Interviewer: The target is a MAGE domain-containing protein: MSHSQKRQHSKNKQGLVDTEVPAAGTSEVSDPGACSSTALAAASTSTPGEGSRYKEEEVPSTSRKSPESEALLGDTLDKKVVDLVQFLSVKYITKKPITKAEMLKMAGKEYEDQFPVIFKKACECLEVVFGIDVKKVDPASHSYVLTKTLDLTYDGILSDDQGIPKTGFLILILGVIFIEGNRVPEEKLWEVLNMIGVYSGTKDFLYGEPRKFITKDLVQEGYLDYQQVPNSDPPCYEFLWGPRAYAETSKMKVLKFFAKVNGVDASAFPPWYEEALRDEEERARARIAATGGTTA

The starting minibinder is: SSKKKLILILFQFMYKLPTTELLLMMAKKEKDERGGKDPELDAVIRKYERIIRELEREIAETEREIAEVEAAEAQ

This is the structural model for those sequences.
Amino acid sequence: MSHSQKRQHSKNKQGLVDTEVPAAGTSEVSDPGACSSTALAAASTSTPGEGSRYKEEEVPSTSRKSPESEALLGDTLDKKVVDLVQFLSVKYITKKPITKAEMLKMAGKEYEDQFPVIFKKACECLEVVFGIDVKKVDPASHSYVLTKTLDLTYDGILSDDQGIPKTGFLILILGVIFIEGNRVPEEKLWEVLNMIGVYSGTKDFLYGEPRKFITKDLVQEGYLDYQQVPNSDPPCYEFLWGPRAYAETSKMKVLKFFAKVNGVDASAFPPWYEEALRDEEERARARIAATGGTTA
Amino acid sequence: SSKKKLILILFQFMYKLPTTELLLMMAKKEKDERGGKDPELDAVIRKYERIIRELEREIAETEREIAEVEAAEAQ
């Protein structure tokens, strides 16, 4: 019997998530800058409320907030999220570590109270869209490193062609193949991707040329197998996970990734969770056999 | 098979939503850098805002349909 230590290893991913960004209550975005939406608020506040305010001075200034003011504050924070995503992307491409101090300097020290929210959102974007994990490596100096999600070794930064990491898109494609039953006809894959606006005949800012990426690059890299459907006439083709996908990741890892994005546990998808568990057992047995394990 | 299709749709939309949100944020930032007057970028921004609203609605609907299927199976 083997304790399947690789499954215990997989749970170490909790370091990705739980302690890097404080809960919303500690980030305290309590004072939306009085400067935001001043033009919008000025038209509404110049006259009627003035007489009653000095009687209600203990009333929180939150009564001044309007949906437009909150939307403009959110837009301001969103711009900082973009700035941080772009900064971290450059650090990833140049393979440089990052400190919290560097990120605060880039964002502006006036945003220190909002930084946990900005950082959390930026990390979520990197993880889902680009397939980049932000891992804390030194609590004392608040140092971080950027690694590829799910231990994948490919990020799609191959050429002079915009250098945007495509590991997130790779993970999506692997997930679609898994959910469809571990093989998917090419026509069906495009049907699914078309639902989210990814088309084979177009050039996309984030994904470049999706058809080339899927049918050429990922196949050449060993992540996908592209083969004729057995006994098809006329010939039609299908995608499966390639040997590199099976070597670097697993059904359970991919399922857990999407469960995390959906805010649930992987067990919320019972037929696929059960298949992923069986796959983990098979992998554990194969690993024991390959090492010549003589003890059960 | 209808539950498999719903889950697949949910995975796609849950990926597409944050991707489109990032594209919207980038377009808004680029517009600000250009001084705020670019009809082509304005059209792109409106397109992404529309897509996001549609995705949020579709995600919520898909989640409800999955819950209904699961409730019927558990009876």

Designer: All structures and binding effects here, however plausible, are predictions rather than measurements.

Interviewer: If the binder takes F11H, is that worth keeping?

Designer: No, predicted binding falls sharply. F11, on the binder's first helix, rests against target I179, F258 and F269, and the mutant has no reliable placement. Histidine is probably too polar for that hydrophobic cluster.

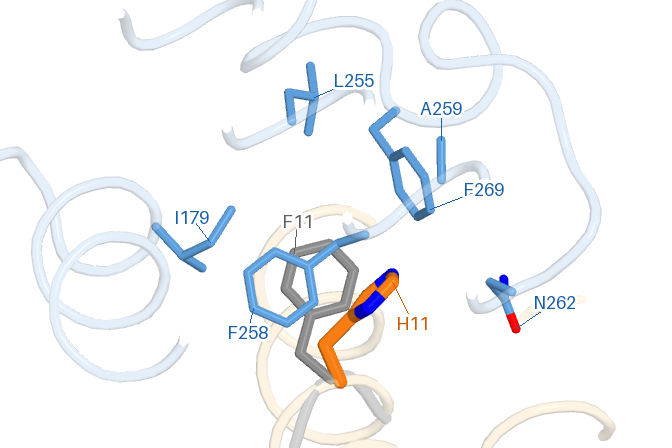
F11H is overlaid on the earlier pose, with the old side chain gray, the new one orange and target residues, including I179, F258 and F269, blue. Dashes in these pictures mark polar contacts in a single prediction; the discussion ignores those that don't recur across predictions.

Interviewer: What do you expect L8Y to do to binding?

Designer: Probably weaken it. Binder L8 fits against target V176, I179 and E180. Where tyrosine would sit is uncertain, but its ring may be too bulky there.

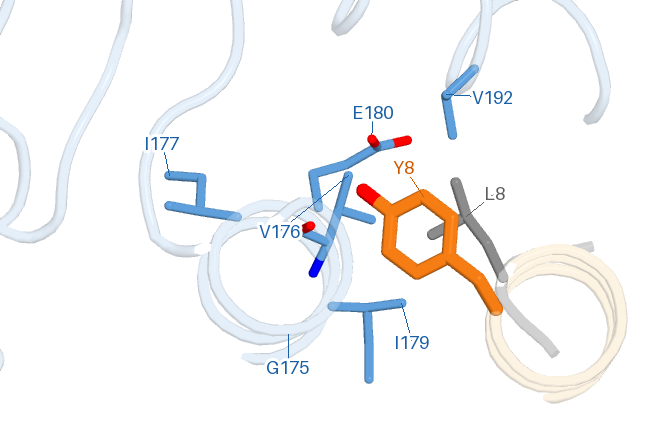
L8Y is overlaid on the earlier pose near target V176, I179 and E180.

Interviewer: Suppose L8F and F13L come together. Is this a poorer binder?

Designer: Yes, much poorer in the prediction, with no dependable pose. Another ring at position 8 fits the crowding idea, but binder F13 also touches target I196, so either mutation could be responsible.

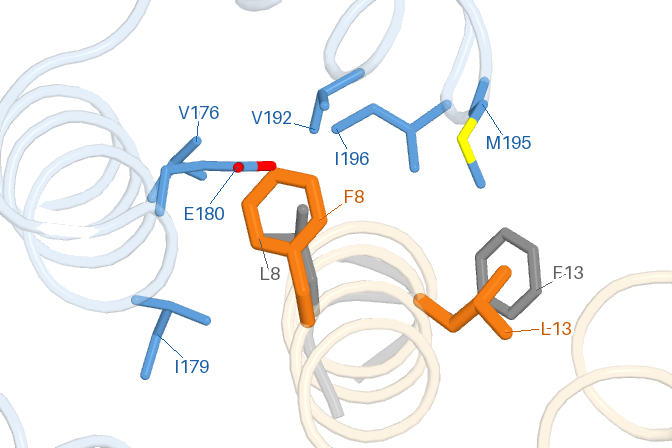
L8F and F13L are overlaid on the earlier pose near target V176, I179 and I196.

Interviewer: Is M25D worth adopting?

Designer: No, computed binding declines steeply, and the pose is uncertain. Binder M25, farther along the first helix, lies against target D78, V81 and V82. Aspartate likely gives up hydrophobic contact with the valines while repelling D78.

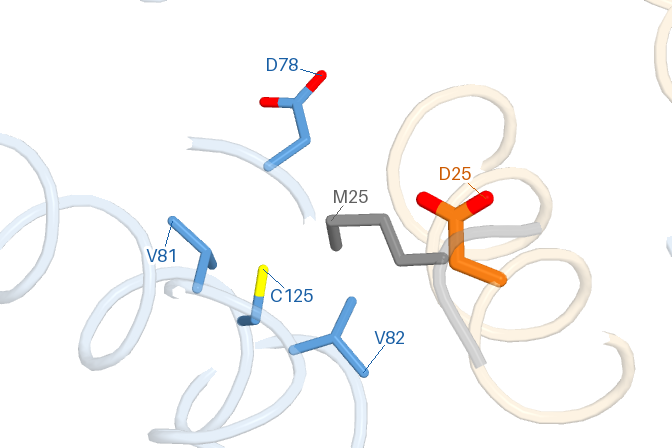
M25D is shown with target D78, V81 and V82.

Interviewer: How should L23H affect binding, if at all?

Designer: It is expected to weaken it. Binder L23 meets the ring of target F205, which plausibly prefers a nonpolar partner. The mutant cannot be placed with confidence.

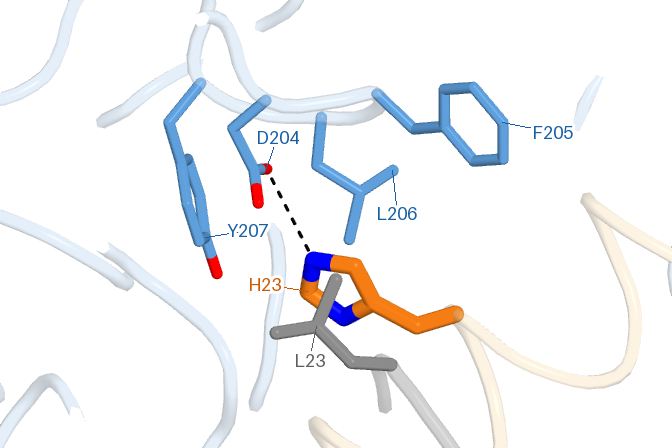
L23H is shown with target F205, L206 and Y207.

Interviewer: With K4S present, does the binder get worse?

Designer: Yes, it is predicted to be far worse, with no settled pose. Binder K4, near the helix's start, lies along target I179 and W272. Serine is probably too short to replace lysine's hydrocarbon stretch.

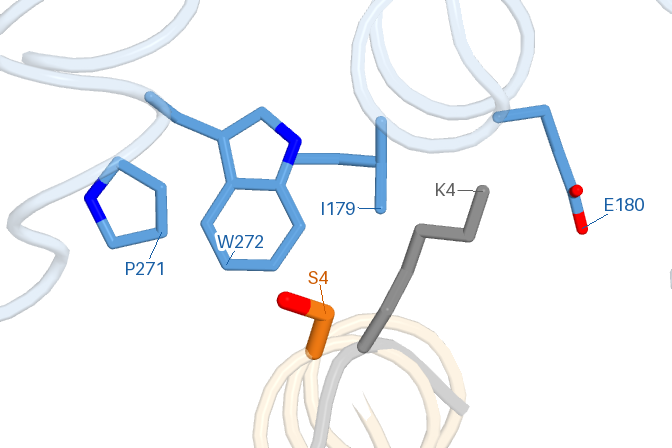
K4S is overlaid on the earlier pose near target I179, E180 and W272.

Interviewer: Would L10G with E70G be worth keeping?

Designer: No, modelled binding drops greatly, and no clear pose emerges. Binder L10 contacts target N262, while E70, on the binder's second helix, only grazes target A268. Glycine removes side chains and tends to destabilize helices, so either change could hurt.

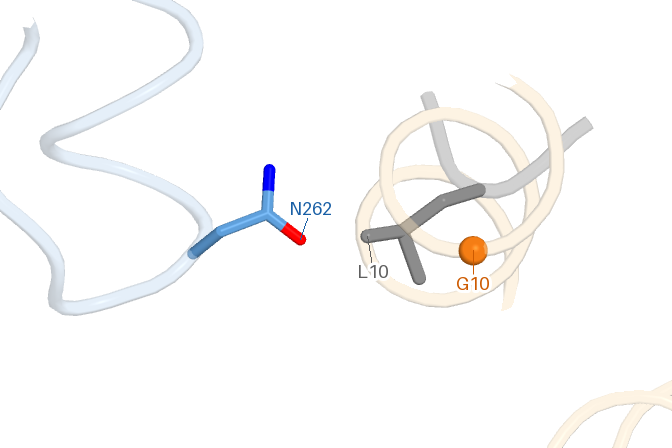
L10G is shown with target N262.

Interviewer: What is your expectation for E49K?

Designer: Stronger predicted binding, so this mutant becomes the reference. Neither side chain at this second-helix position steadily touches the target, but the pose shifts. Binder Q12 gains a hydrogen bond to the backbone of target V192, and binder T19 and K28 meet target L206 and D75, respectively. Binder Y15 loses its hydrogen bond to target Y207, and binder M26 leaves target F205. The benefit appears indirect.

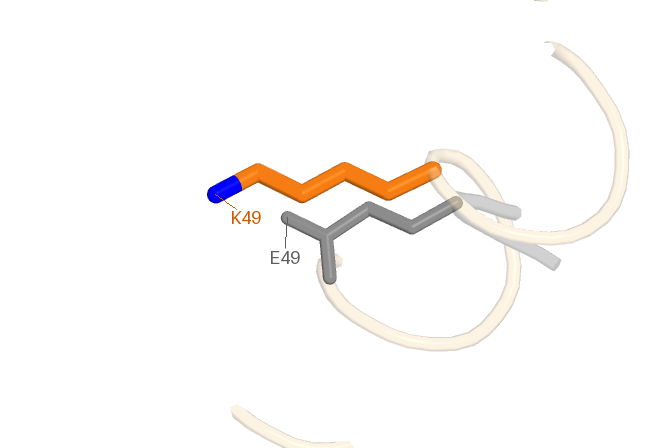
E49K is shown with no target residue close enough to draw.

Interviewer: Suppose that reference gains K4R and M26F. Does it bind more poorly?

Designer: Yes, far more poorly by prediction, without a reliable pose. Binder K4 now forms a salt bridge with target E180 besides touching I179 and W272, and binder M26 rests on target V82. Arginine keeps the charge, so its shape or phenylalanine's bulk may be the trouble.

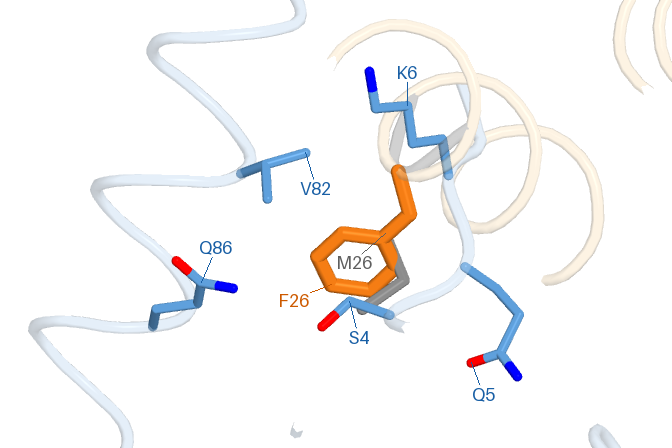
M26F is overlaid on the earlier pose near target V82 and Q86.

Interviewer: If K47R goes in, should it stay?

Designer: No, predicted binding declines sharply, although neither residue at this second-helix site holds a target contact. In the shifted pose, binder M26 regains target F205, but binder Q12 loses its hydrogen bond to target V192 and its contact with I196, and binder Y15 leaves target G168. Those losses may matter, though why so mild a swap causes them is unclear.

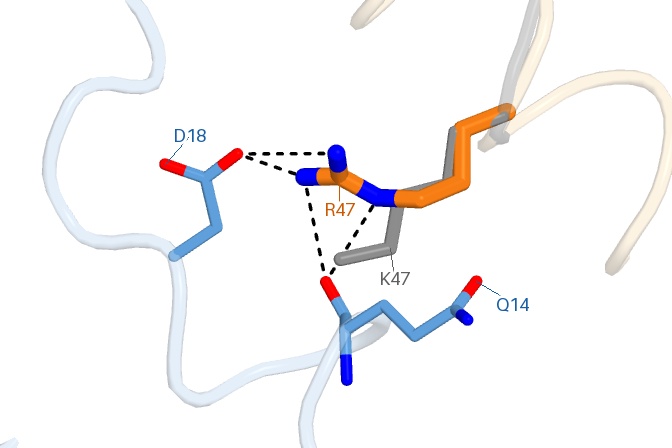
K47R is shown near target Q14 and D18, with the old binder overlaid on the new pose.

Interviewer: What would E21R plus L24T do to binding?

Designer: Weaken it greatly, the prediction says, leaving the pose uncertain. Neither original binder residue steadily touches the target, so contacts don't explain it. The charge reversal or threonine's lower helix propensity might contribute.

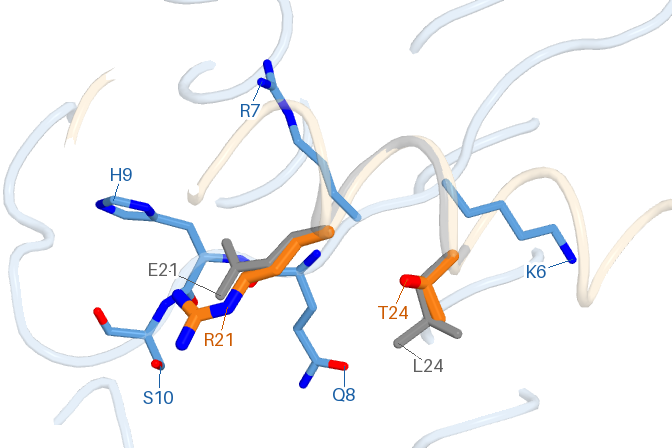
E21R and L24T are overlaid on the earlier pose near target K6, R7 and Q8.

Interviewer: Suppose M26T is present. Is the binder poorer?

Designer: No, it is predicted to be about as good, and the reference stays. Methionine sits against target V82, whereas threonine only brushes V82 and L40 in a shifted pose. Close packing here seems dispensable.

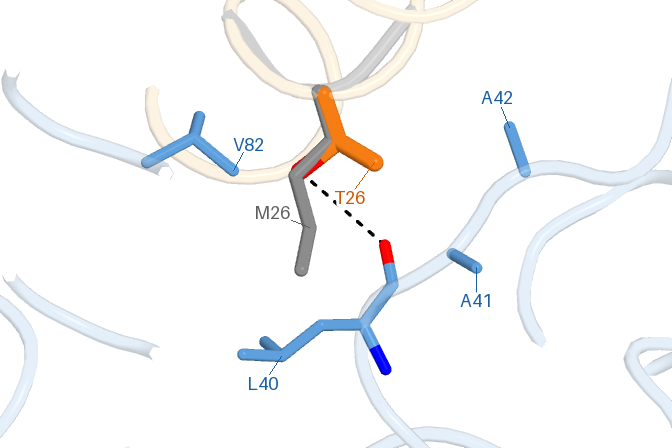
M26T is shown near target L40 and V82, with the old binder overlaid on the new pose.

Interviewer: Is I9M one to keep?

Designer: Yes, computed binding improves, and it joins E49K in the reference. Both side chains touch target M195, but the pose shifts and binder E21 gains a salt bridge with target K121. Flexible, unbranched methionine may let the helix settle better.

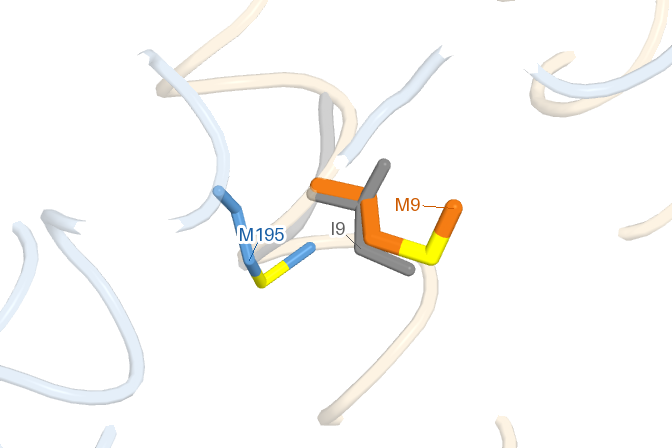
I9M is shown near target M195, with the old binder overlaid on the new pose.

Interviewer: What effect do you expect from E21L?

Designer: Much weaker predicted binding, with no trustworthy pose. Leucine cannot make the salt bridge to target K121. Both mutants that remove this glutamate fare badly, so its negative charge may matter even beyond that pairing.

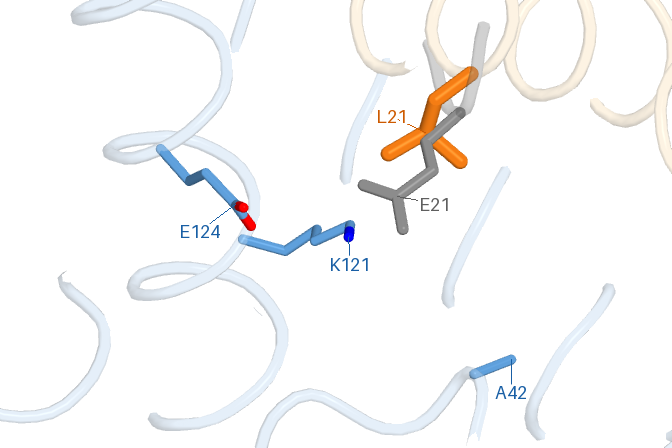
E21L is overlaid on the earlier pose near target K121 and E124.

Interviewer: Would P18H make this a poorer binder?

Designer: No, modelled binding is about the same, so the reference is unchanged. Histidine keeps proline's contact with target V128 and adds E124. As the pose shifts, binder E58 and E61 reach target R7, while binder E21 loses target K121. These changes may offset each other, and that bridge looks replaceable.

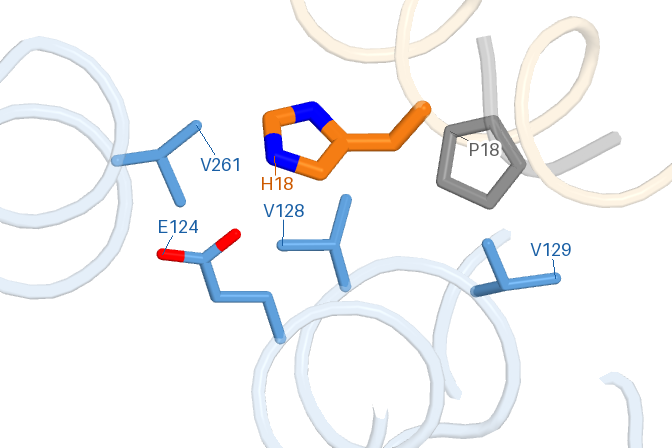
P18H is shown with target E124 and V128.

Interviewer: If L10K is adopted, does it earn its place?

Designer: No, predicted binding declines. Lysine lies against target N262, which leucine now only skims. Binder K16 and M26 gain target L206 and I164, respectively, but binder M14 loses target N262 as the pose moves. That loss, or the cost of partly burying a charge, may outweigh the gains.

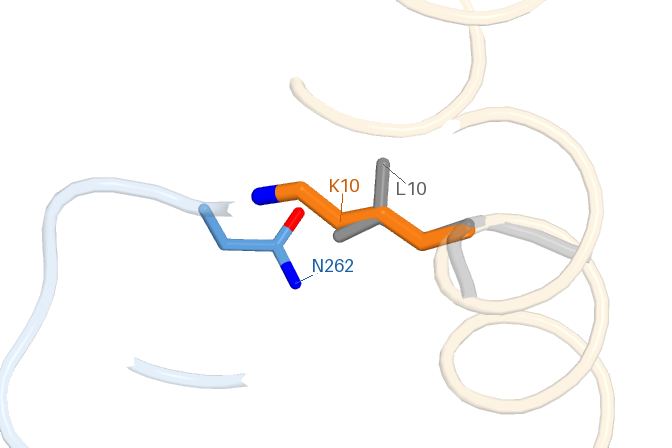
L10K is shown near target N262, with the old binder overlaid on the new pose.

Interviewer: What should Y15H and P18H do together?

Designer: They are expected to strengthen binding, and both enter the reference. Binder Y15 touches target G168, F169 and L172. In a different pose, binder H15 keeps L172 and hydrogen-bonds to target Y207, while binder H18 keeps target V128. Since P18H alone changes little, Y15H probably drives the gain, perhaps through that hydrogen bond, though it may need H18 alongside.

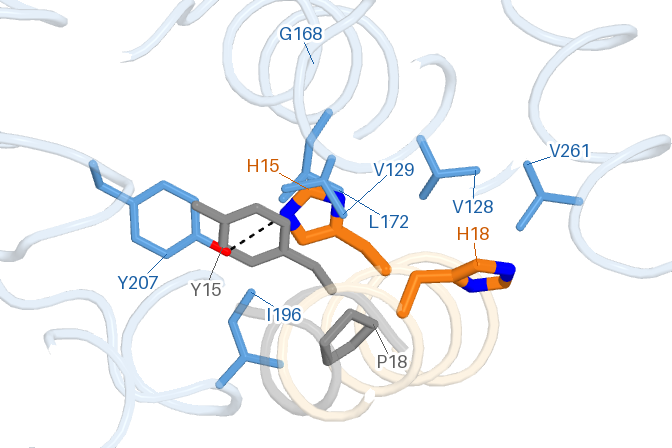
Y15H and P18H are shown with target V128, L172 and Y207.

Interviewer: Which design comes out best overall?

Designer: The one carrying I9M, Y15H, P18H and E49K, with a confidently modelled interface and far better predicted binding than the start: SSKKKLILMLFQFMHKLHTTELLLMMAKKEKDERGGKDPELDAVIRKYKRIIRELEREIAETEREIAEVEAAEAQ

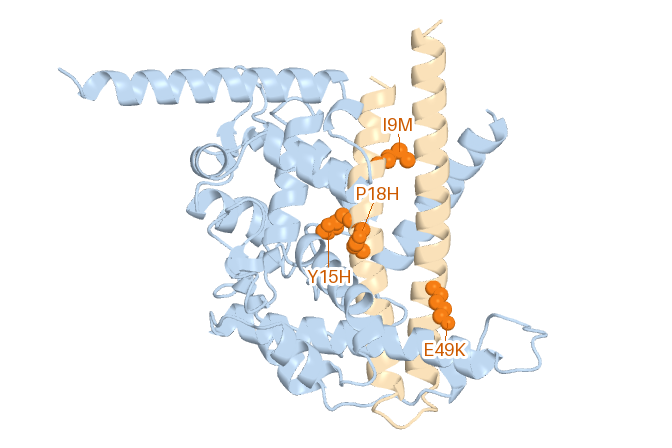
The final complex has the target pale blue, the binder pale orange and the side chains changed from the start as orange spheres.

Interviewer: So what does this target want from a binder?

Designer: The predictions favor a long first helix with a largely hydrophobic face. Binder I7, L8 and F11 cover the patch formed by target V176, I179, F258 and F269, with leucine preferred to a ring at 8 and phenylalanine to histidine at 11. Binder M9 and F13 cover target M195, while binder L22, L23 and M25 supply nonpolar contacts farther along.

They also favor well-placed polar groups. Binder Q12 and K16 hydrogen-bond to the target backbone, and binder H15 to target Y207. At one end, the binder's long K4 pairs with target E180. At the other, binder K28, K29 and D32 meet opposite charges at target D75, D78, D83 and K79.

They argue against shortening binder K4, putting histidine at 23, aspartate at 25 or lysine at 10, replacing E21, and possibly adding glycine within the helices. Position 26 tolerates threonine. Even binder positions without steady target contacts matter, with lysine favored over arginine at 47 and over glutamate at 49.